Interviewer: A helical glutamate, hydrogen-bonded by two binder side chains at once, marks this site on a GXWXG domain-containing protein from Lichtheimiaceae.

The target sequence is: MAPTPEEKFAQLIIKKDDPVDPSVEEEIYNQLKPIEPKFLFGKWDGGCLNDGHAEIPGLKEIRWVGINFFSERDVEPVVVLNDAGEHVWYEKLGRAQLRQVMFRGVLSTAMLYDDIPTIDHLRYVNDDLVMGASDIKGSEENGIFYFFLQRQKNN

The starting nanobody, numbered sequentially along its chain, is: DVQLVESGGGLVQPGGSLRLSCAASGRTFYNMVHGWFRQAPGKAREFVVAIGHYGITYDAVSLEGRFTISRDNAKNTVYLQINSLRPEDTAVYYCASVKVKKNLNPYDPSDYDYWGQGTLVTVSS

Structure prediction before any mutation:
Amino acid sequence: MAPTPEEKFAQLIIKKDDPVDPSVEEEIYNQLKPIEPKFLFGKWDGGCLNDGHAEIPGLKEIRWVGINFFSERDVEPVVVLNDAGEHVWYEKLGRAQLRQVMFRGVLSTAMLYDDIPTIDHLRYVNDDLVMGASDIKGSEENGIFYFFLQRQKNN
Amino acid sequence: DVQLVESGGGLVQPGGSLRLSCAASGRTFYNMVHGWFRQAPGKAREFVVAIGHYGITYDAVSLEGRFTISRDNAKNTVYLQINSLRPEDTAVYYCASVKVKKNLNPYDPSDYDYWGQGTLVTVSS
């Protein structure tokens, strides 16, 4: 049987450093199911595939590692590693909120930055994994930046 | 198109400080890299400092941290704080900008698409 889009994406993440064509990410993303805001509450580890996107070097330089969703109106959208290896909120990119937004014909939860013109459209992969499409106003020639979030395990 | 206008240049004494401004107008974009370059008489244009859209700064090591860039996205303005001024800092200072793209090198003036007219900084000897 052919793998589902969810299974395809989960397999790509296992080898996230292998080169991938952005069209593969787009095809998978467009088939994913919506999520509600409450699904996201909690702390999530972030990453992206090796698709050559113009955003990747900057995210590596700030050492981006995740997103913290405290409530619909209280989101720390960029969490980075400091020199001590601790997860800290990257204050320079501010805070965000969650709204349901129609994107590519699907109404799902998006993260809207408070201070920058970026909307991250999130879709379901499994109970601990979502795929995001970052729509950066003014950066259309670079294409959509695709990323993933893995739910952190509380210990 | 983006238009850039520098201001704040002038005559200063050695050891002094100066703050330059670069006002952006027109079709500005959030995802811009902004840089400051300078050109002394008879010399090539030289990289000073840049700031990316994520707030990471790129510094010229030879300038020993005396030059600090910042940006105010709400005002579409980029700033250059110059401390501990020396006579060799005398130059025309240029603001430059470019939209984020693949293989962008913030240190390379040929990668910048938009340029201001410059503002003169003179440090008395």

How do they meet?

Designer: That glutamate is the target's Glu55, held by His53 and Tyr54 of the binder's CDR2 loop, while CDR1 and CDR3 add further contacts. Every structure and outcome here comes from computation, with nothing measured.

Interviewer: How is binding affected by glycine in place of the binder's Tyr54?

Designer: Very negatively, the prediction says, leaving no reliable pose. Besides bonding to Glu55, tyrosine lies against the target's Gly58, Leu59 and Leu93. Glycine presumably leaves that hydrophobic patch uncovered.

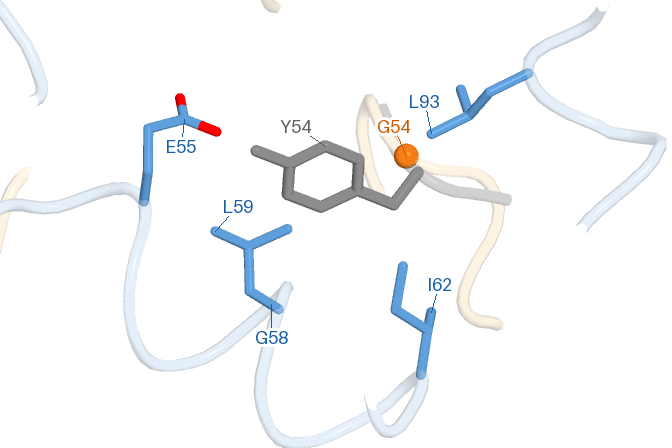
Glycine (orange) in place of Tyr54 (gray), overlaid on the earlier pose, with target Glu55, Leu59 and Leu93 (blue). These views use one predicted model apiece and draw its polar contacts as dashes; the text counts only contacts that most of the models share.

Interviewer: Characterise the effect of isoleucine in place of Tyr30, leucine in place of Gly55 and threonine in place of Val100.

Designer: Unfavourable: predicted binding suffers. In CDR1, position 30 loses target Ile116, while Leu55 trades a backbone hydrogen bond to target Lys92 for packing. In CDR3, the more polar threonine loses target Ala54. Any of these could contribute.

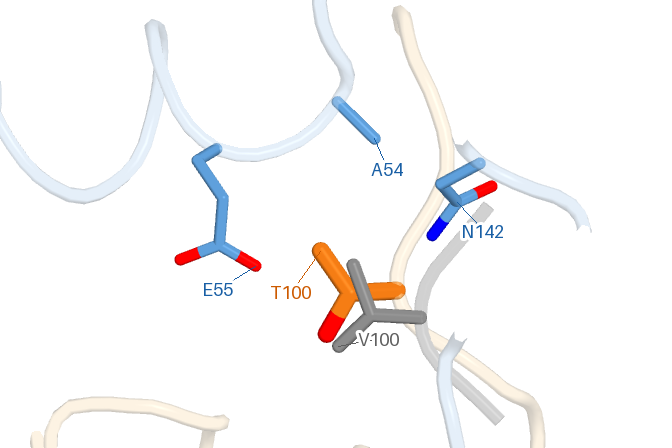
Threonine in place of Val100, with target Ala54, Glu55 and Asn142.

Interviewer: Is binding worse or better with serine in place of Phe29, asparagine in place of Tyr30 and arginine in place of His53?

Designer: Worse, as modelled, and the placement is uncertain. The candidate gives up aromatic rings resting on target Gly138, Ile116 and Pro117, plus the histidine bonded to Glu55.

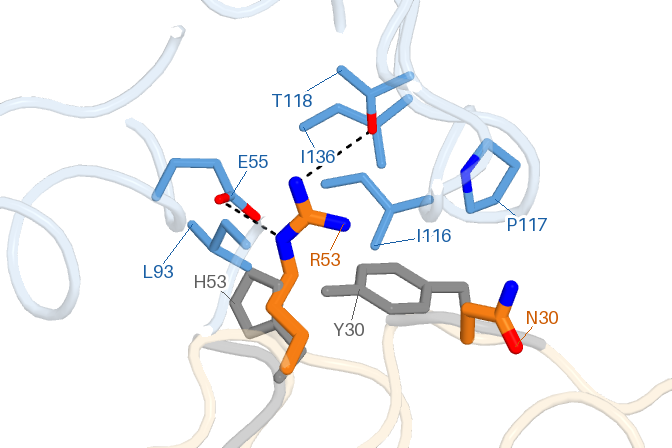
Arginine in place of His53 and asparagine in place of Tyr30, with target Glu55, Ile116 and Pro117.

Interviewer: With leucine in place of Tyr30 and tryptophan in place of Tyr58, does the binder attach better?

Designer: No, it is predicted to attach far less well, with no dependable pose. Tryptophan lacks the hydroxyl that CDR2's Tyr58 offers target Glu61, though the ring lost at 30 may matter too.

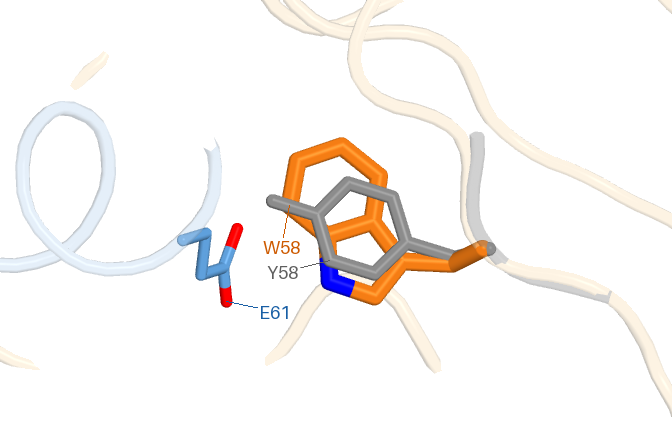
Tryptophan in place of Tyr58, overlaid on the earlier pose, with target Glu61.

Interviewer: What do asparagine in place of Tyr30, arginine in place of His53 and aspartate in place of Asn105 do?

Designer: They greatly weaken predicted binding and leave the pose unresolved. Tyr30's packing and His53's hydrogen bond are again at stake. Asn105, in CDR3, has no steady contact to lose.

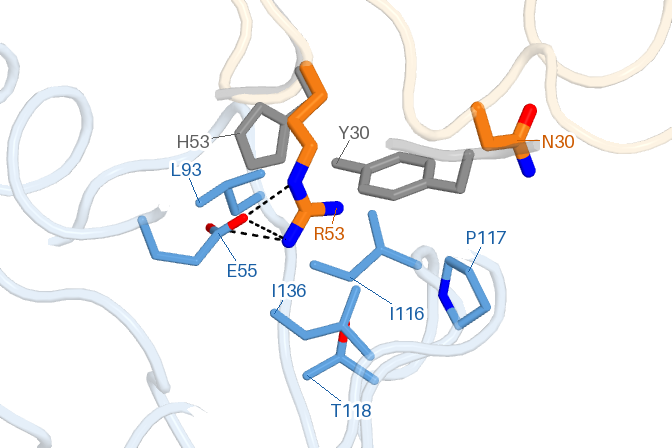
Arginine in place of His53 and asparagine in place of Tyr30, with target Glu55, Leu93 and Ile116.

Interviewer: Do valine in place of Tyr30 and tryptophan in place of both His53 and Tyr54 undermine the working design?

Designer: Yes, computed binding falls, and no clear pose emerges. Both partners of target Glu55 are replaced, and two bulky indoles may crowd that surface.

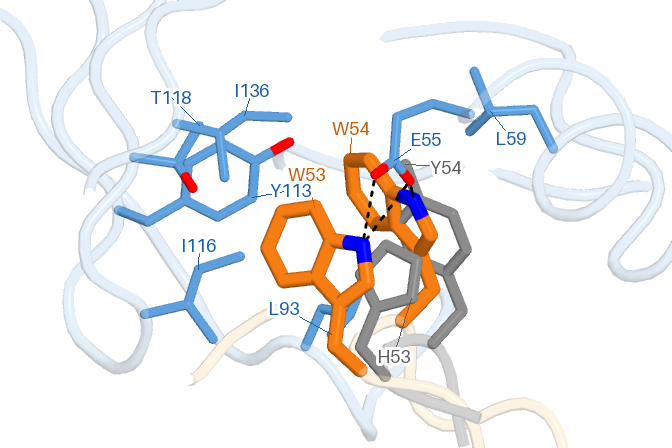
Tryptophan in place of His53 and Tyr54, with target Glu55, Leu59 and Leu93.

Interviewer: How is binding affected by serine in place of Tyr54 and arginine in place of Gly55?

Designer: Negatively, in the prediction. Little serine only grazes target Glu55 and Leu93, and arginine meets target Ile116. The binder shifts, gaining some contacts but losing those from CDR3 to target Ala54 and Gly138.

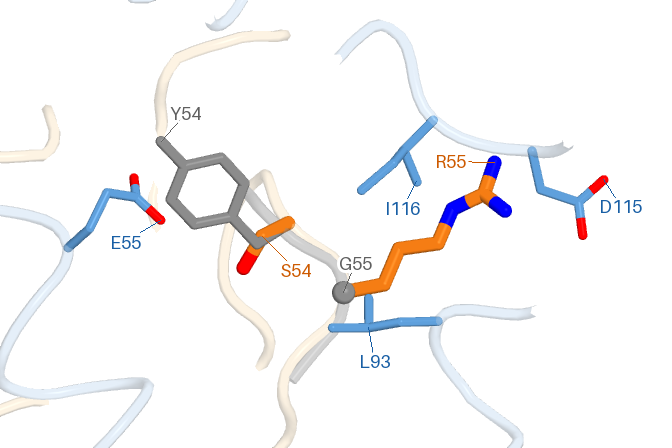
Serine in place of Tyr54 and arginine in place of Gly55, the old binder overlaid on the new pose, with target Glu55, Leu93 and Ile116.

Interviewer: Characterise methionine in place of Asn31, leucine in place of Gly55 and tryptophan in place of Tyr58.

Designer: Neutral: expected binding is about the same, so the starting design stays. Methionine settles against target Ile136, Gly138 and Ser139, perhaps offsetting lost hydrogen bonds to target Lys92, Glu61 and Gly138.

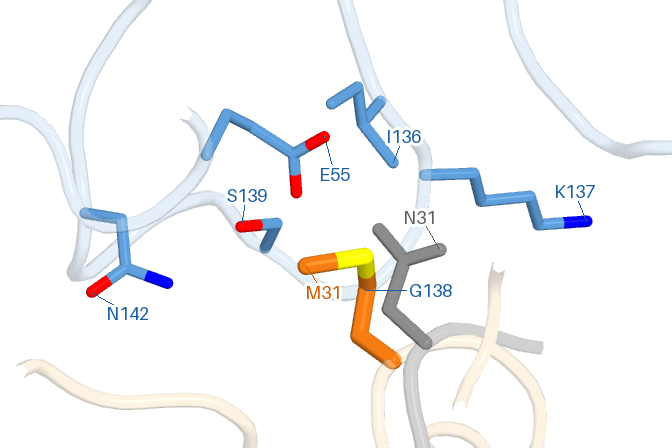
Methionine in place of Asn31, with target Ile136, Gly138 and Ser139.

Interviewer: Is binding worse or better with leucine in place of Ile56 and glycine in place of Asn103?

Designer: Better, as predicted, and both mutations enter the working design. Leucine touches target Glu61 and Ile62 just as isoleucine does, and CDR3's position 103 has no steady contact either way. The contacts don't explain the gain.

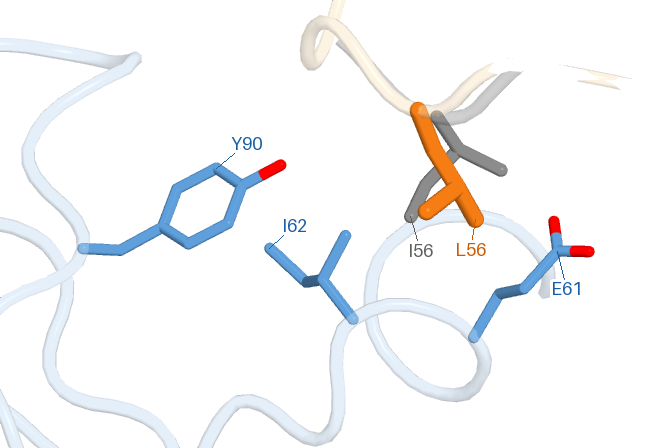
Leucine in place of Ile56, with target Glu61, Ile62 and Tyr90.

Interviewer: Does the binder attach better with glutamine in place of Tyr54?

Designer: No, far less well in the model, which cannot place it reliably. Glutamine can hydrogen-bond, but probably makes a poor substitute for a ring against the target's nonpolar Leu59, Ile62 and Leu93.

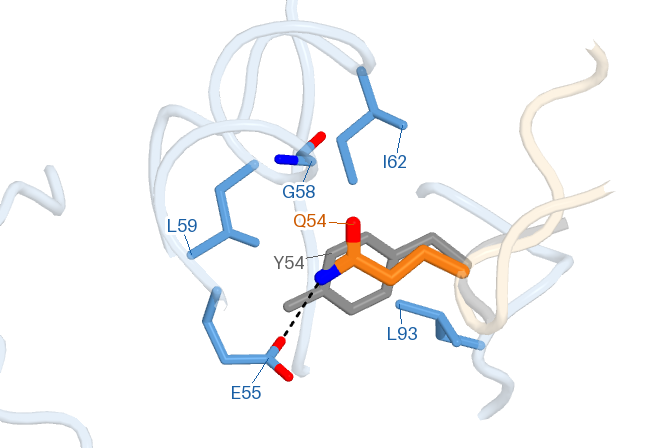
Glutamine in place of Tyr54, with target Glu55, Leu59, Ile62 and Leu93.

Interviewer: What do histidine in place of Tyr30, leucine in place of Asn31 and lysine in place of Val100 do?

Designer: They sharply weaken modelled binding, and the pose is doubtful. Leucine's side chain cannot keep Asn31's hydrogen bond to target Ser139, while the other mutations bring polarity or charge to nonpolar contacts.

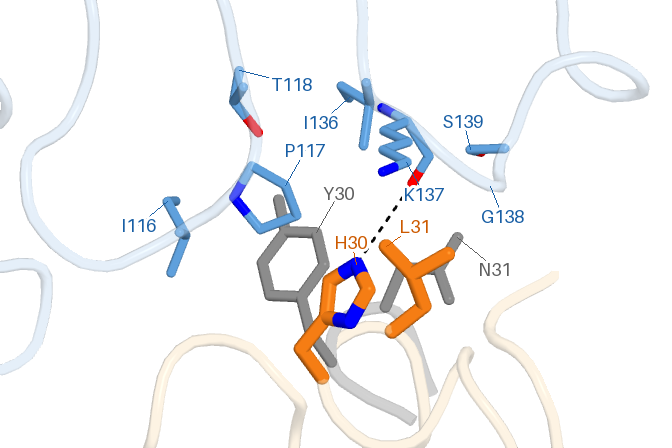
Leucine in place of Asn31 and histidine in place of Tyr30, with target Ile116, Pro117 and Ser139.

Interviewer: Does phenylalanine in place of Met32 undermine the working design?

Designer: No, it improves predicted binding and is kept. Neither residue at this CDR1 position steadily touches the target. The ring might support the loop's shape, but the contacts offer no explanation.

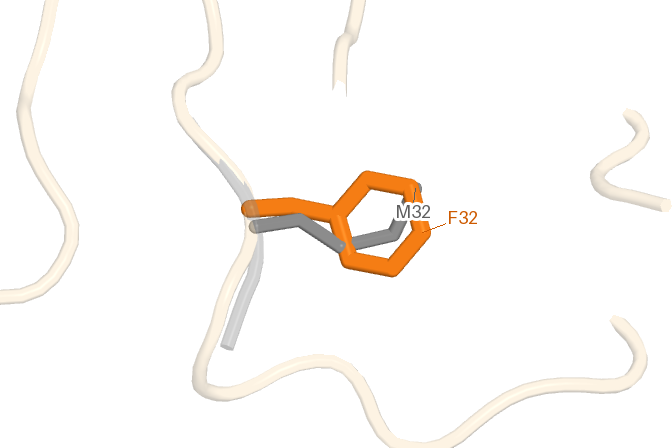
Phenylalanine in place of Met32, with no target residue close enough to draw.

Interviewer: How is binding affected by serine in place of Val100?

Designer: Very negatively, by prediction, with no trustworthy pose. Valine rests on target Ala54 while its backbone bonds to target Asn142. Serine has the same backbone groups, so the nonpolar side chain seems important.

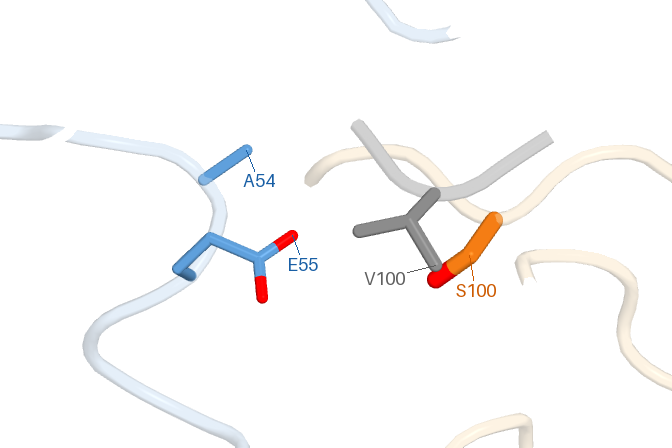
Serine in place of Val100, with target Ala54 and Glu55.

Interviewer: Characterise leucine in place of Tyr54, proline in place of Leu56 and histidine in place of Tyr58.

Designer: Favourable: computed binding improves, and all three carry forward. Leu54 gives up the hydrogen bond to target Glu55 but still covers Gly58, Leu59, Ile62 and Leu93. Proline keeps the packing against target Glu61 and Ile62 and may stiffen CDR2, while histidine still bonds to Glu61. Gly55's backbone bond to target Lys92 disappears. No mutation can take the credit alone.

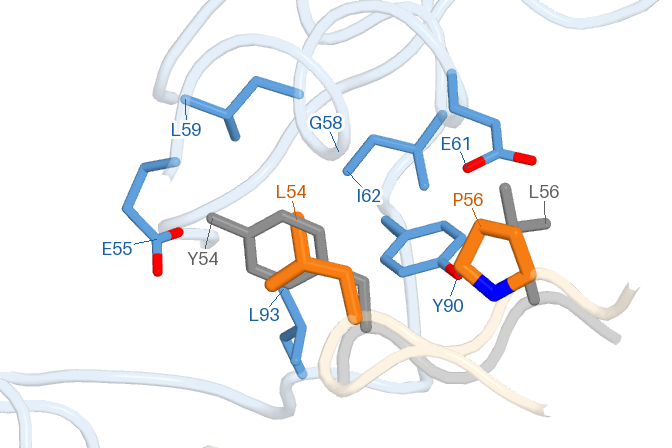
Leucine in place of Tyr54 and proline in place of Leu56, with target Leu59, Glu61, Ile62 and Leu93.

Interviewer: Is binding worse or better with leucine in place of Tyr30 and tyrosine in place of Asn31?

Designer: Worse, as modelled. Leucine still reaches target Ile116 and Pro117. Tyr31 leans on target Ile136 but forfeits asparagine's hydrogen bonds to Gly138 and Ser139, possibly a poor trade here.

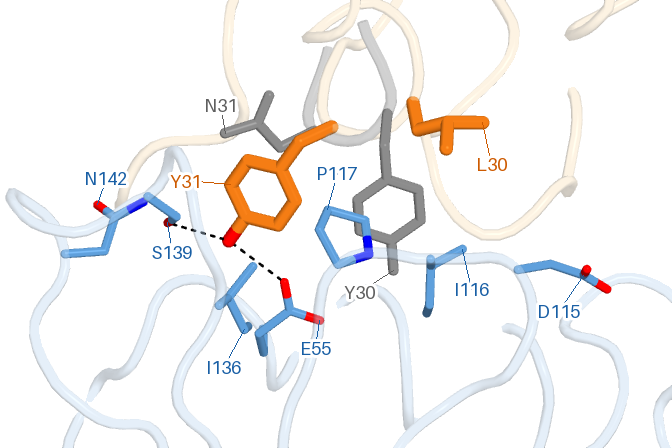
Tyrosine in place of Asn31 and leucine in place of Tyr30, with target Ile116, Pro117, Ile136 and Ser139.

Interviewer: Does the binder attach better with arginine in place of Lys99?

Designer: No, about as before in the prediction, so lysine stays. Arginine keeps this CDR3 hydrogen bond to the target's Gly138 backbone but loses the salt bridge to Glu141, suggesting that bridge is dispensable.

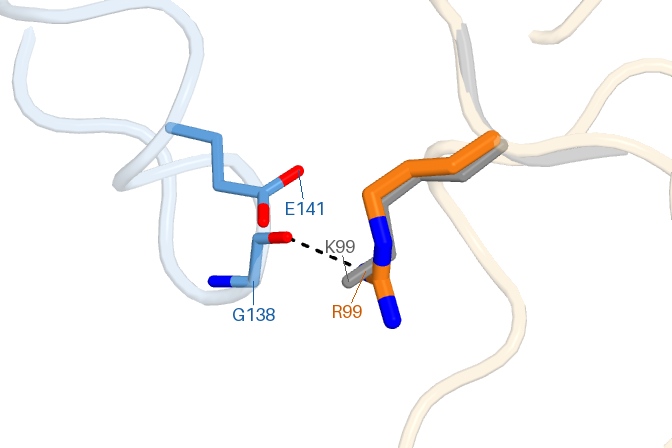
Arginine in place of Lys99, with target Gly138 and Glu141.

Interviewer: What do glycine in place of Tyr30 and tyrosine in place of Leu54 do?

Designer: They weaken expected binding. Tyrosine regains its bond to target Glu55, but His53 loses its own and Asn31's bonds rearrange. Glycine bonds to the target's Lys137 backbone yet abandons Ile116 and Pro117, a plausible cost.

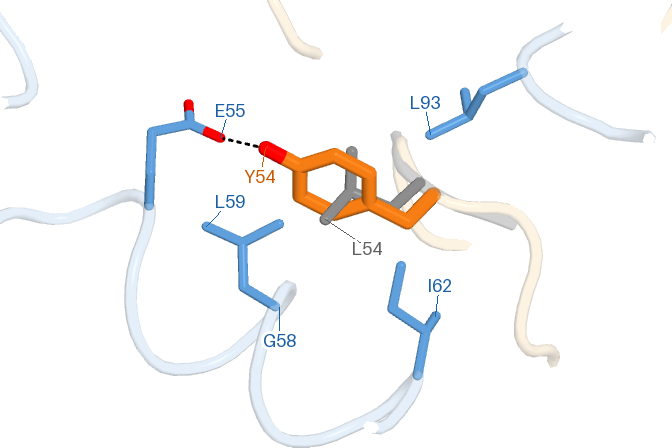
Tyrosine in place of Leu54, with target Glu55, Leu59, Ile62 and Leu93.

Interviewer: Do glycine in place of Tyr30 and proline in place of Val100 undermine the working design?

Designer: Yes, severely, according to the prediction. Position 30 loses steady contact, and proline keeps the backbone bond to target Asn142 but leaves Ala54. Hydrogen bonds to target Gly138, Ser139 and Glu61 also go, though Asn31 finds new partners.

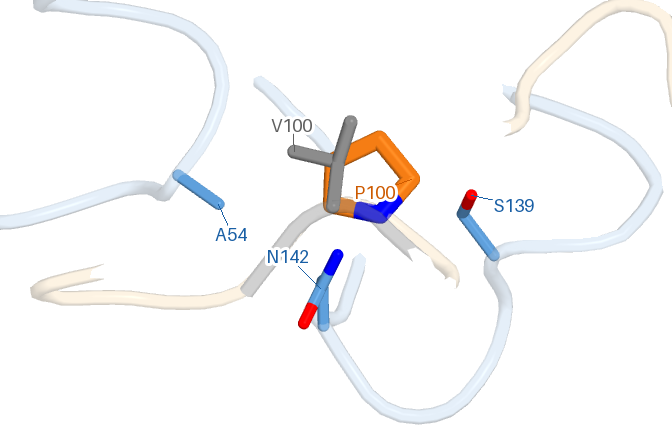
Proline in place of Val100, with target Ala54, Ser139 and Asn142.

Interviewer: Which candidate is best overall?

Designer: The one carrying Phe32, Leu54, Pro56, His58 and Gly103: DVQLVESGGGLVQPGGSLRLSCAASGRTFYNFVHGWFRQAPGKAREFVVAIGHLGPTHDAVSLEGRFTISRDNAKNTVYLQINSLRPEDTAVYYCASVKVKKGLNPYDPSDYDYWGQGTLVTVSS

It is predicted to bind far better than the start, with moderate confidence in its interface.

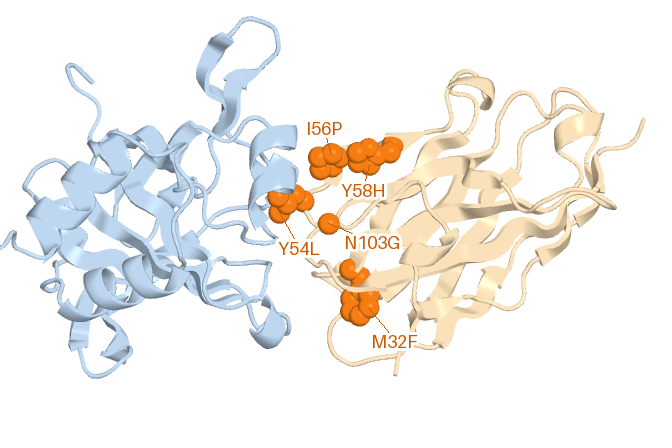
The final complex, with the target pale blue, the binder pale orange and side chains differing from the start as orange spheres.

Interviewer: What does this target want from a binder?

Designer: The predictions favor a sizeable hydrophobic side chain at binder position 54, leucine or tyrosine, over target Leu59, Ile62 and Leu93, and valine at 100 against target Ala54. Tyr30 on target Ile116 and Pro117 also looks preferred, though it never changes alone.

Around that packing, the favored design has polar partners: His53 for target Glu55, His58 for target Glu61, Asn31 for target Gly138 and Ser139, and Lys99, or equally arginine, for the Gly138 backbone. Pro56 covers target Ile62, and Phe32 helps without steady contact. The predictions argue against glycine or nonaromatic polar residues at 54, polar residues at 100, and candidates that give up Tyr30.